Computed substitutions in a nanobody against the Pcc1-like subunit of a haloarchaeal KEOPS complex

One arginine stands out at this site: a long, positively charged side chain on a helix whose neighbors are mostly greasy or small. The target is the Pcc1-like subunit of the KEOPS complex from Halobacteria, and the binder is a nanobody of 124 residues. KEOPS takes part in a universal modification of transfer RNA.

Target sequence: MARAHDAVLSFSFEDERRARIVERSVRPEVGQIAGDRTTASLDREGETVTVTVSADDLVALRAGINTWSTLVSVGERADAVATGRY
Starting nanobody sequence: QVQLVESGGGLVQPGGSLRLSCAASGFTLRTYFIGWFRQDPGKEREFVAALIRNTDKEAYADSVKGRFTISRDNAKNTLYLQMNNPKPEDTAVYYCARARTSDPDDVDEELAYWGQGTQVTVSS

In silico complex, binder last:
């Protein structure tokens, strides 16, 4: 059965280069941390990275939203540390 | 006492607009995962939009992205859902709901607090 719920998370960055770096840091996680109750997809258009989470129920959906928000924040923070811009 | 009270529902024409309000008391909106959900009769509740705790990051169901906007007024401790260009398929009872705890390490992901709901009807 197709998953019943979805959430689209949009993360805007100050420029396309930053968005591309964050996209590259989080893309390997697609499929790795989605578990058996959620799946996720990743897309980038310009300066915006979009994560779409699909889940079987609202509990799983909330968990996916929190997990992917955290993962993107970690990727963003890691880039800032590497460039000295934190 | 945690309370969530929705208001602002009603009849709206396709292409119009409507703004829903969720007045919160007993807690500070900013520190919790909170969002809008909706339910058709006989169906399960579905996700509409949420604000991620301690940020202004927004999440939307794909079916409403670009048409609906979630926002928060911290001074009034009120959550909003601006519904632009509504479609007949958006007809539902709309609820605001909050996670049980503000603790990001809490494994309990349940949406423990719900309002009574406000009906939105989009005429066909």
């Amino acid at each position: 059965m197709a998953r019943a719920h979805d959430a689209v998370l949009s993360f805007s960055f100050e420029d396309e280069r930053r968005a591309r770096i964050v996209e590259r840091s989080v893309r390997p996680e697609v499929g790795q941390i989605a578990g058996d109750r959620t799946t996720a997809s990743l897309d980038r258009e310009g300066e915006t990275v979009t994560v779409t989470v699909s889940a079987d129920d609202l509990v799983a959906l909330r968990a996916g939203i929190n997990t992917w928000s955290t993962l993107v924040s970690v990727g963003e923070r890691a880039d800032a540390v590497a460039t000295g811009r934190y | 006492q945690v309370q969530l009270v929705e208001s602002g529902g009603g009849l709206v024409q396709p292409g119009g607009s409507l703004r829903l309000s969720c007045a919160a008391s007993g807690f500070t909106l900013r520190t919790y995962f909170i969002g809008w959900f909706r339910q058709d009769p006989g169906k399960e509740r579905e996700f509409v939009a949420a604000l991620i705790r301690n940020t202004d990051k927004e999440a939307y169901a794909d079916s409403v992205k670009g048409r609906f906007t979630i926002s928060r007024d911290n001074a009034k401790n009120t959550l909003y859902l601006q519904m632009n260009n509504p479609k007949p398929e958006d007809t539902a009872v709309y609820y605001c709901a909050r996670a049980r705890t503000s603790d990001p390490d809490d494994v309990d992901e349940e949406l423990a607090y719900w309002g009574q709901g406000t009906q939105v009807t989009v005429s066909s």

Residues are numbered sequentially along each chain, not by an antibody scheme. The arginine is Arg62 of the target. Its helix also presents Leu58, Val59, Leu61, Ala63, Ile65, Asn66 and Ser69, and a neighboring strand supplies His5 through Phe11. In the starting design, Phe33 in CDR1 of the binder packs against Arg62 and Ile65. Ile52, Lys57 and Ala59 in CDR2 cover Ile65, Ser69, Leu9 and Phe11. CDR3 reaches Arg62 through Ala99 and the backbone of Glu109. The framework contributes too: Phe37 and Phe47 sit on the hydrophobic part of the helix, while Tyr60 and Asp62 make backbone hydrogen bonds to the strand, at Val8 and Asp6.

None of these nanobodies has been made or assayed; the structures are computed, and every statement about binding is a prediction. Each round below is compared with the running best, which at first is the starting design.

Round 1. Histidine replaces Phe33 in CDR1, and valine replaces Leu111 near the end of CDR3. The prediction is a binder likely much looser than the running best, which stays as it was. Before the change, Phe33 packs against Arg62 and Ile65 of the target, while Leu111 only grazes Leu58 and Arg62. The model does not place the altered binder reliably, so its new contacts cannot be read. Histidine's ring is smaller and more polar than phenylalanine's, which may cost packing at position 33, but the two substitutions are not separated.

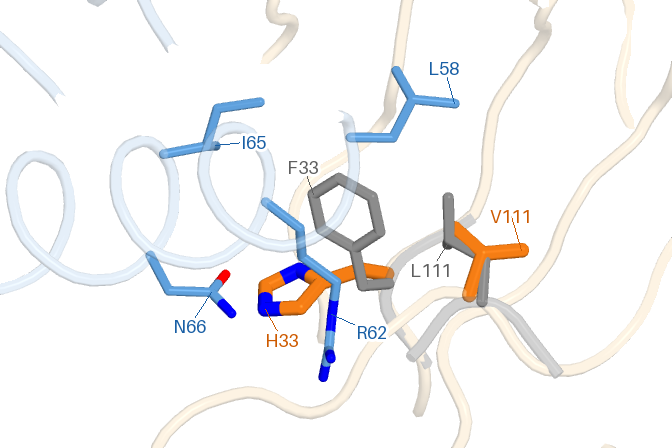
Close-up of histidine in place of Phe33 and valine in place of Leu111, laid onto the earlier design's pose, with the old side chains in gray, the new ones in orange and target residues Leu58, Arg62, Ile65 and Asn66 in blue. Throughout, dashed lines are the polar contacts of just the one model drawn; the text goes by what most predictions agree on, which may be fewer bonds.

Round 2. Tyrosine takes the place of Phe33, alone. Following this substitution, the binder is predicted to bind the target more tightly, and tyrosine is carried forward. The aromatic ring still packs against Arg62 and Ile65, just as phenylalanine did. The listed contacts therefore do not explain the gain. The only chemical difference is the added hydroxyl, which may suit a site where polar Arg62 and Asn66 lie close to greasy Ile65.

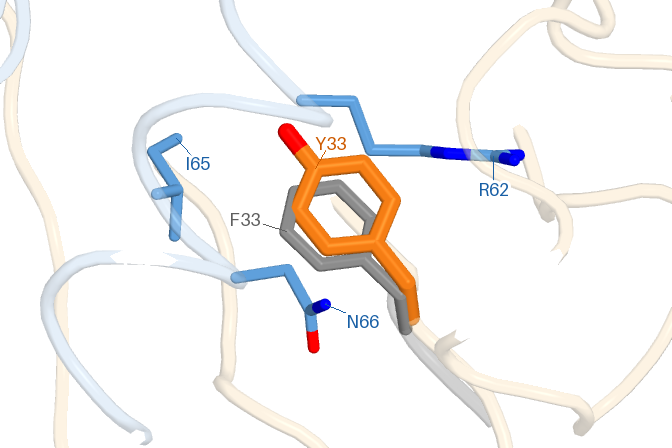
Close-up of tyrosine in place of Phe33, with target residues Arg62, Ile65 and Asn66.

Round 3. Aspartate replaces Asn54 in CDR2, and glutamine replaces Glu109 in CDR3. Relative to the running best, predicted binding improves, and both substitutions are kept. Position 54 has no lasting contact with the target before or after. Position 109 changes a great deal: Glu109 only brushes Val59 and Arg62, whereas Gln109 packs against Arg62 and Ala63, its side chain hydrogen-bonds to Arg62 and Asn66, and its backbone also bonds to Arg62. Ala99 loses its packing on Arg62 in exchange. Glutamine's neutral, polar amide probably suits this mixed surface, though the contribution of Asp54 remains unresolved.

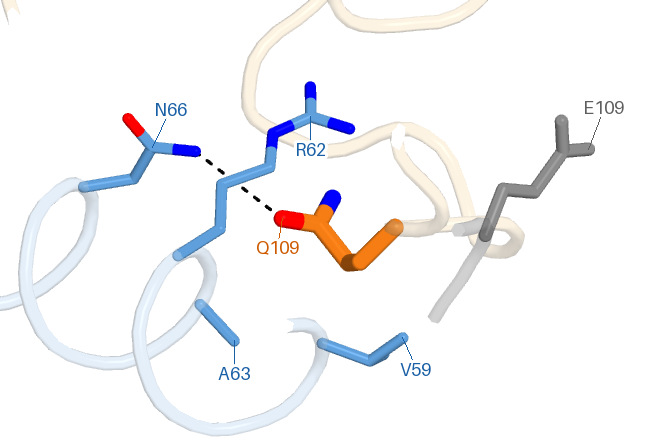
Close-up of glutamine in place of Glu109, with target residues Val59, Arg62, Ala63 and Asn66.

Round 4. Tryptophan replaces Ala99 and glutamine replaces Glu110, both in CDR3. The modeled complex suggests that this pair greatly loosens binding to the target, so neither is kept. Trp99 does pack against Arg62, where Ala99 made only slight contact, and Tyr33 gains packing and a hydrogen bond at Asn66. But Tyr33 and Phe47 both come away from Ile65, Gln109 loses its backbone hydrogen bond to Arg62, and position 110 goes from packing on Val59 to grazing it. The bulk of tryptophan may be displacing its neighbors, although the part played by Gln110 is not isolated.

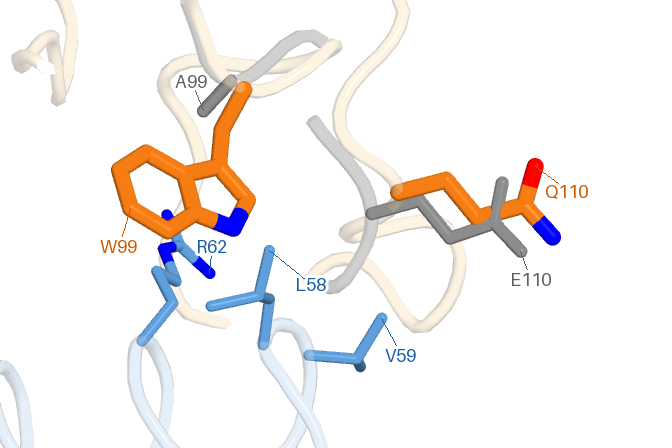
Close-up of tryptophan in place of Ala99 and glutamine in place of Glu110, with target residues Leu58, Val59 and Arg62.

Round 5. Leucine replaces Ala59 in CDR2, and asparagine replaces Pro104 in CDR3. This variant is a drop: it is predicted to bind the target far worse, and the running best stands. Ala59 had packed against Leu9 and Ile65, and Pro104 against Asn66. With both changed, the model settles on no dependable arrangement. Leucine is considerably larger than alanine and may not fit between strand and helix, but the loss cannot be assigned to either position.

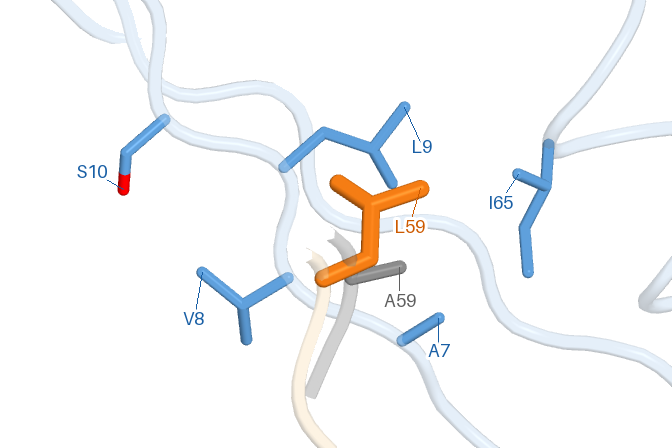
Close-up of leucine in place of Ala59, laid onto the earlier design's pose, with target residues Ala7, Val8, Leu9, Ser10 and Ile65.

Round 6. Glycine replaces Glu110 in CDR3. According to the prediction, this makes the binder about as good at holding the target as before, and Glu110 stays in the running best. Glu110 packs against Val59; Gly110, having no side chain, merely skims Val59 and Arg62. Giving up that packing appears to cost little, perhaps because a charged side chain gains little from greasy Val59.

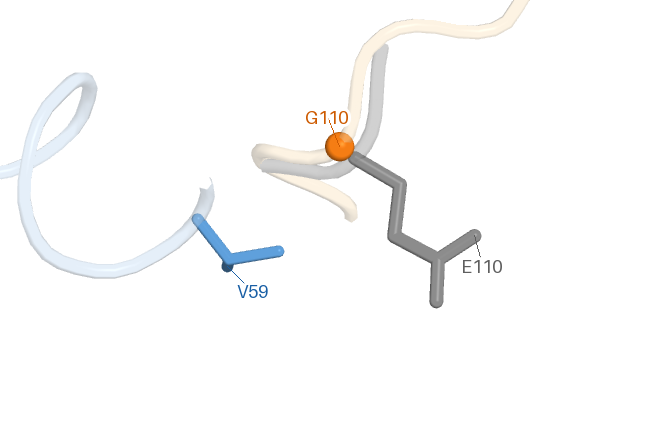
Close-up of glycine in place of Glu110, with target residue Val59.

Round 7. Glycine replaces Asp103 and glutamine replaces Glu110, both in CDR3. The binder is likely looser than the running best, and neither substitution is retained. Asp103 had only grazed Arg62; Gly103 makes a backbone hydrogen bond to it, and Ala99 packs against the same arginine. Gln110, meanwhile, keeps only a faint touch on Val59. The added contacts run against the outcome. One possible reason is the loss of two negative charges near positively charged Arg62, although removing the charge at 110 with glycine had no clear cost in round 6.

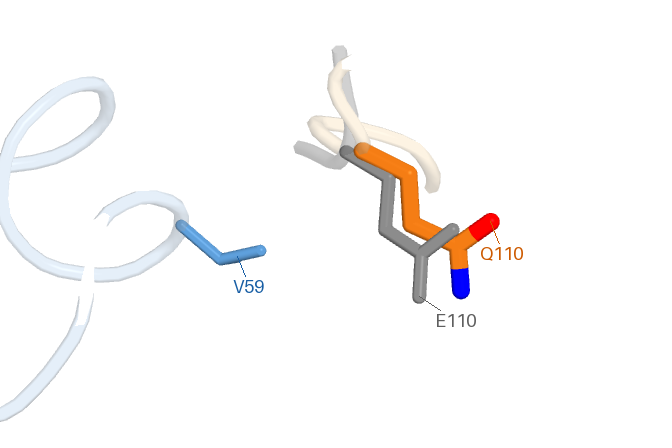
Close-up of glutamine in place of Glu110, with target residue Val59.

Round 8. Proline replaces Tyr33 in CDR1, and asparagine replaces Asp103 in CDR3. Following these substitutions, the binder is predicted to bind the target much less tightly; both are set aside. Tyr33 had packed against Arg62 and Ile65, and Asp103 had lain at the edge of Arg62. The model offers no trustworthy pose for the new pair. Proline has no aromatic ring to cover Arg62 and Ile65, a likely handicap, but Asn103 changes at the same time.

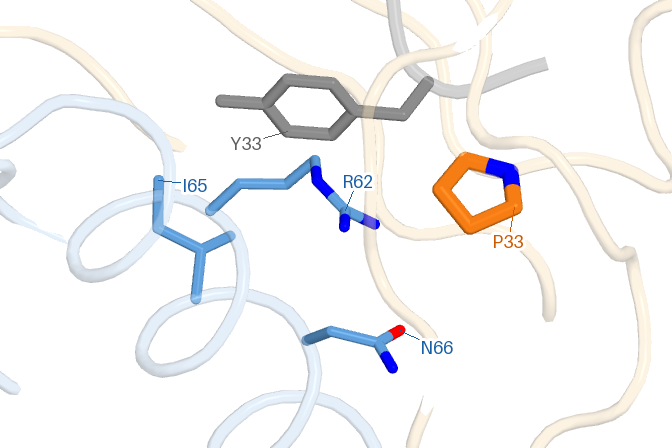
Close-up of proline in place of Tyr33, with target residues Arg62, Ile65 and Asn66.

Round 9. Leucine replaces Ala59 in CDR2 again, this time with tryptophan in place of Asp108 in CDR3. Relative to the running best, predicted binding deteriorates badly, and the design is unchanged. Ala59 had packed against Leu9 and Ile65, while Asp108 had made slight contact with Arg62. Again the variant cannot be positioned with confidence. Excess size at position 59 would fit both this result and round 5, yet each round carries a second substitution that could also be responsible.

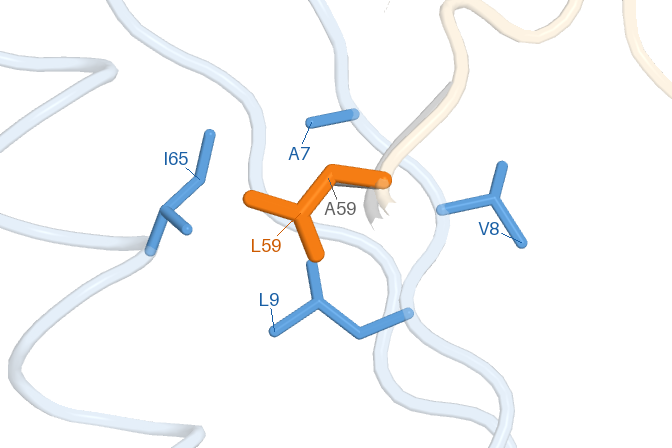
Close-up of leucine in place of Ala59, laid onto the earlier design's pose, with target residues Ala7, Val8, Leu9 and Ile65.

Round 10. Tryptophan replaces Tyr33, alone. The modeled complex suggests that this leaves binding to the target about the same, so tyrosine stays. Trp33 keeps the packing on Arg62 and Ile65 and adds a hydrogen bond to Asn66. In return, Gln109 loses its side-chain hydrogen bond to Arg62 and its packing there. Gain and loss may roughly cancel: a large aromatic ring is still accommodated at 33, but at the expense of CDR3.

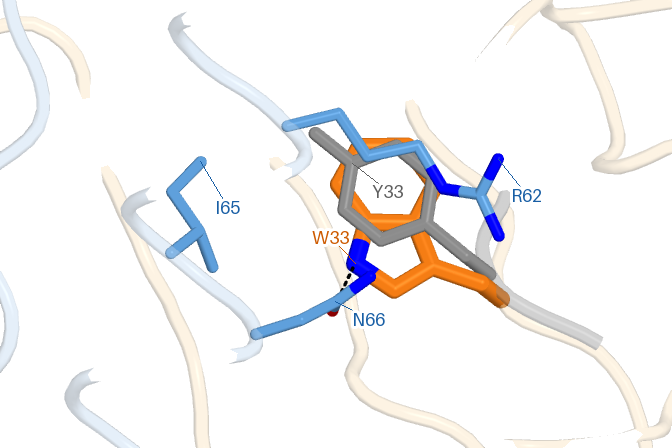
Close-up of tryptophan in place of Tyr33, with target residues Arg62, Ile65 and Asn66.

Round 11. Leucine replaces Glu58 in CDR2. This variant brings no clear gain or loss in predicted binding, and Glu58 is retained. Both side chains only skirt Val8, Leu9 and Ser10 on the target's strand. With so little contact on either side of the change, even a swap from charged to greasy would be expected to matter little here.

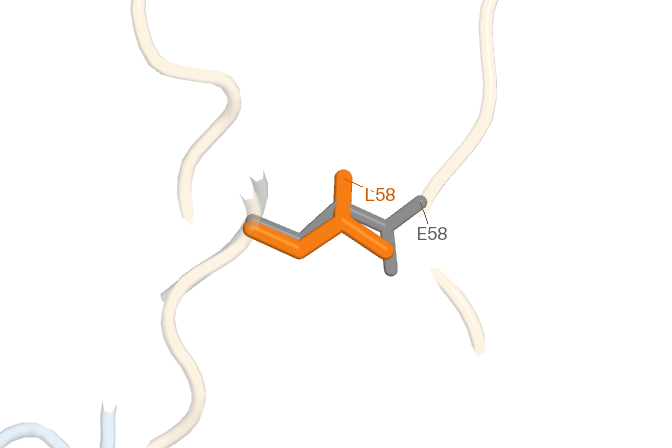
Close-up of leucine in place of Glu58; no target residue is close enough to be drawn.

Round 12. Four substitutions arrive together: tryptophan for Ile52 in CDR2 and, in CDR3, glutamine for Ala99, asparagine for Pro104 and tryptophan for Asp108. According to the prediction, they make the binder much worse at holding the target, and none is kept. Ile52 had packed against Ile65 and Ser69, and Pro104 against Asn66; Ala99 and Asp108 had touched Arg62 only lightly. No reliable contacts can be read for the variant. Tryptophan is much larger than isoleucine and may overfill the space at 52, but with four changes at once the cause stays open.

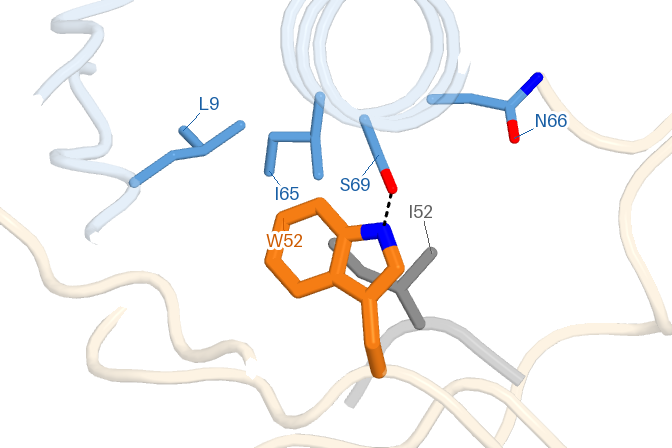
Close-up of tryptophan in place of Ile52, with target residues Leu9, Ile65, Asn66 and Ser69.

Round 13. Tyrosine replaces Gln109 in CDR3. The binder is likely about on par with the running best, which keeps its glutamine. Gln109 packs against Arg62 and Ala63 and hydrogen-bonds to Arg62 and Asn66. Tyr109 spreads its packing over Val59, Arg62, Ala63 and Asn66 and holds the bond to Asn66, but gives up those to Arg62. The backbone of Asp108 makes one to Arg62 instead, and Glu110 loses its packing on Val59. Tyrosine, both aromatic and polar, seems able to exchange hydrogen bonds for packing.

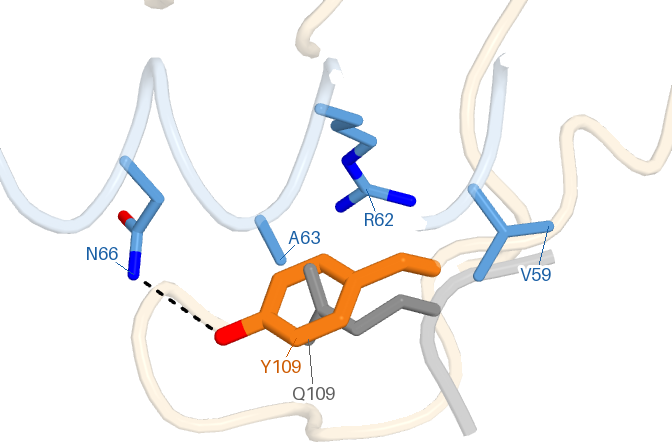
Close-up of tyrosine in place of Gln109, with target residues Val59, Arg62, Ala63 and Asn66.

Round 14. Methionine replaces Ala59 in CDR2, while in CDR3 leucine replaces both Asp103 and Gln109, and tyrosine replaces Glu110. Following these four substitutions, the binder is predicted to bind the target far less tightly, and all are dropped. The round alters the packing of Ala59 on Leu9 and Ile65, that of Glu110 on Val59, and the whole Gln109 network at Arg62, Ala63 and Asn66. The resulting pose is too uncertain to interpret. Leucine's side chain cannot hydrogen-bond, so Leu109 could not replace glutamine's bonds; how much of the loss this accounts for is unknown.

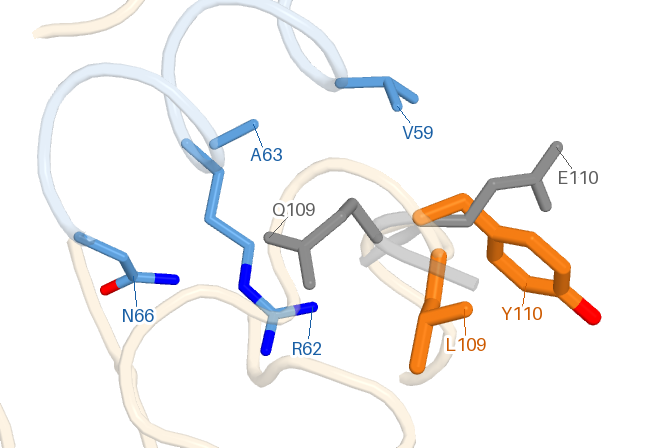
Close-up of leucine in place of Gln109 and tyrosine in place of Glu110, laid onto the earlier design's pose, with target residues Val59, Arg62, Ala63 and Asn66.

Round 15. Alanine replaces Tyr33 in CDR1, and leucine replaces Pro104 in CDR3. Relative to the running best, predicted binding deteriorates sharply; neither is carried forward. Tyr33 had packed against Arg62 and Ile65, and Pro104 against Asn66. Where the new side chains would sit is not resolved. Alanine is far too small to cover what tyrosine covered, a plausible source of the loss, though Leu104 may share in it.

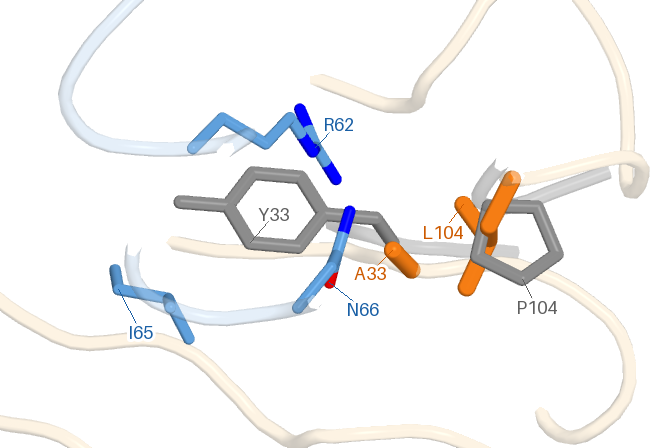
Close-up of leucine in place of Pro104 and alanine in place of Tyr33, with target residues Arg62, Ile65 and Asn66.

Round 16. Glutamine replaces Arg53, threonine replaces Lys57 and leucine replaces Glu58, all in CDR2, and glycine replaces Glu110 in CDR3. The modeled complex suggests that this set tightens binding to the target, and all four enter the running best. Arg53 had no lasting contact; Gln53 hydrogen-bonds to Asn66. Thr57 packs against Phe11 as Lys57 did, and positions 58 and 110 make only glancing contact. Gln109 gives up its hydrogen bonds to Arg62 but keeps its packing and its bond to Asn66, while the backbone of Asp108 bonds to Arg62. Leu58 and Gly110 each made little difference alone, so the new bond from neutral, polar Gln53 is a reasonable candidate for the gain, but Thr57 or the combination could matter as much.

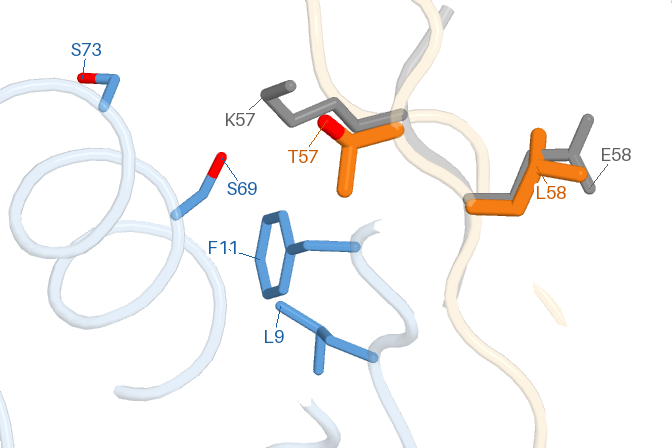
Close-up of threonine in place of Lys57 and leucine in place of Glu58, with target residues Leu9, Phe11, Ser69 and Ser73.

Round 17. Glutamate replaces Thr57 in CDR2; in CDR3, tyrosine replaces Asp103, asparagine replaces Gln109 and valine replaces Gly110. This variant is a drop, predicted to bind the target far worse, and the running best is untouched. Thr57 had packed against Phe11, and Gln109 against Arg62 and Ala63 with a hydrogen bond to Asn66; the other two positions had barely met the target. The computed structure is not firm enough to show what replaces these contacts. Asparagine is shorter than glutamine and may not reach as far, but three other changes accompany it.

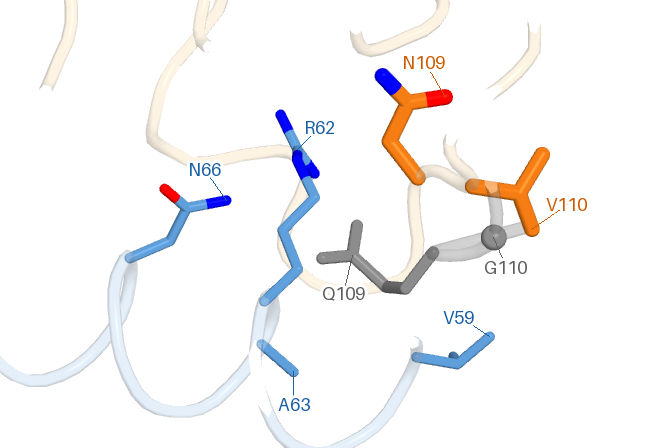
Close-up of asparagine in place of Gln109 and valine in place of Gly110, with target residues Val59, Arg62, Ala63 and Asn66.

Round 18. Arginine replaces Gln53, isoleucine replaces Thr57 and glutamate replaces Leu58 in CDR2, with histidine in place of Gln109 in CDR3. According to the prediction, these make the binder worse at holding the target, and none is kept. Arg53 loses the hydrogen bond to Asn66, and His109 has no steady contact where Gln109 had packing and a bond. Ile57 does pack against Ser69 as well as Phe11, and CDR3 partly compensates: the backbone of Asp106 bonds to Arg62 in place of that of Asp108, and Val107 packs against Arg62 and Ala63. The likeliest reason is the loss of both glutamine contacts, though the round does not separate them.

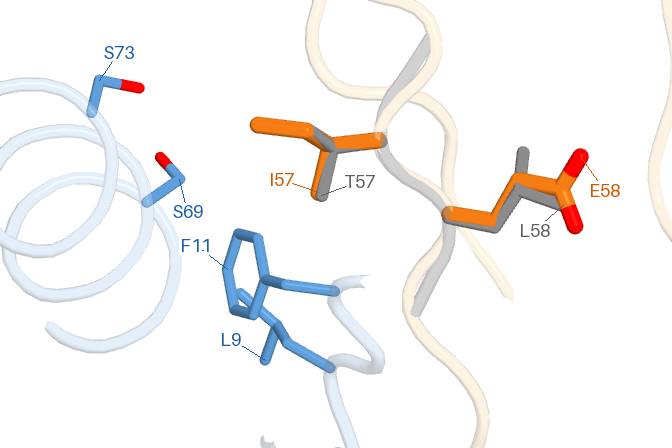
Close-up of isoleucine in place of Thr57 and glutamate in place of Leu58, with target residues Leu9, Phe11, Ser69 and Ser73.

The overall best is therefore the design from round 16. It differs from the start by Tyr33, Gln53, Asp54, Thr57, Leu58, Gln109 and Gly110, and is predicted to bind far better than the starting nanobody.

Final nanobody sequence: QVQLVESGGGLVQPGGSLRLSCAASGFTLRTYYIGWFRQDPGKEREFVAALIQDTDTLAYADSVKGRFTISRDNAKNTLYLQMNNPKPEDTAVYYCARARTSDPDDVDQGLAYWGQGTQVTVSS

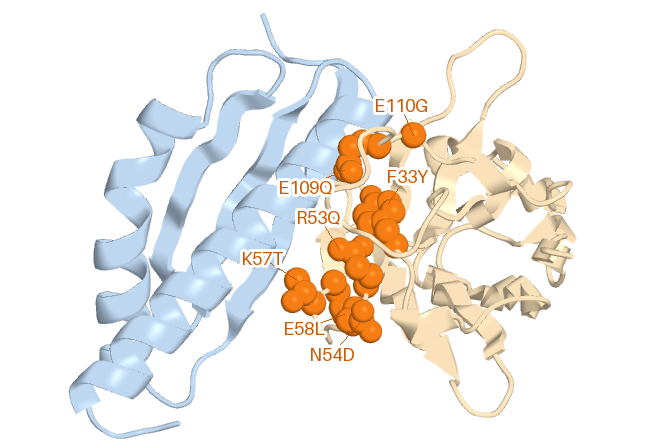
The whole final complex, with the target in pale blue, the binder in pale orange and the side chains that differ from the start shown as orange spheres.

What this target wants from a binder, as far as the predictions go, is a large aromatic residue at 33, well-placed polar groups around Arg62 and Asn66, and restraint in size where CDR2 meets the strand and helix. At position 33, tyrosine is favored over phenylalanine and tryptophan does about as well as tyrosine; histidine, proline and alanine all appear in much weaker variants, each alongside another change. At 109, glutamine or tyrosine serves, both able to pack and to hydrogen-bond with Asn66. Leucine, asparagine and histidine there accompany losses, never alone. At 53, glutamine's bond to Asn66 goes with a gain, and its removal with a loss, but only in mixed sets.

Alanine at 59 is best left small: leucine twice and methionine once coincide with large losses. Caution also applies to tryptophan at 52, 99 or 108, and to replacing Pro104, whose backbone hydrogen-bonds to Asn66 in the final model. Every change of Asp103 falls in a weaker variant, so keeping the acid near Arg62 is the safer choice, though it was never tested alone. At 57, threonine packs on Phe11 and belongs to the best design, while the roles of its alternatives are unresolved. Positions 58 and 110 are tolerant: leucine at 58 and glycine at 110 are each roughly neutral alone.

The framework contacts, from Phe37 and Phe47 on the helix to Tyr60, Asp62 and Lys65 along the strand, were never varied. They persist in the final model, and the predictions favor building around them.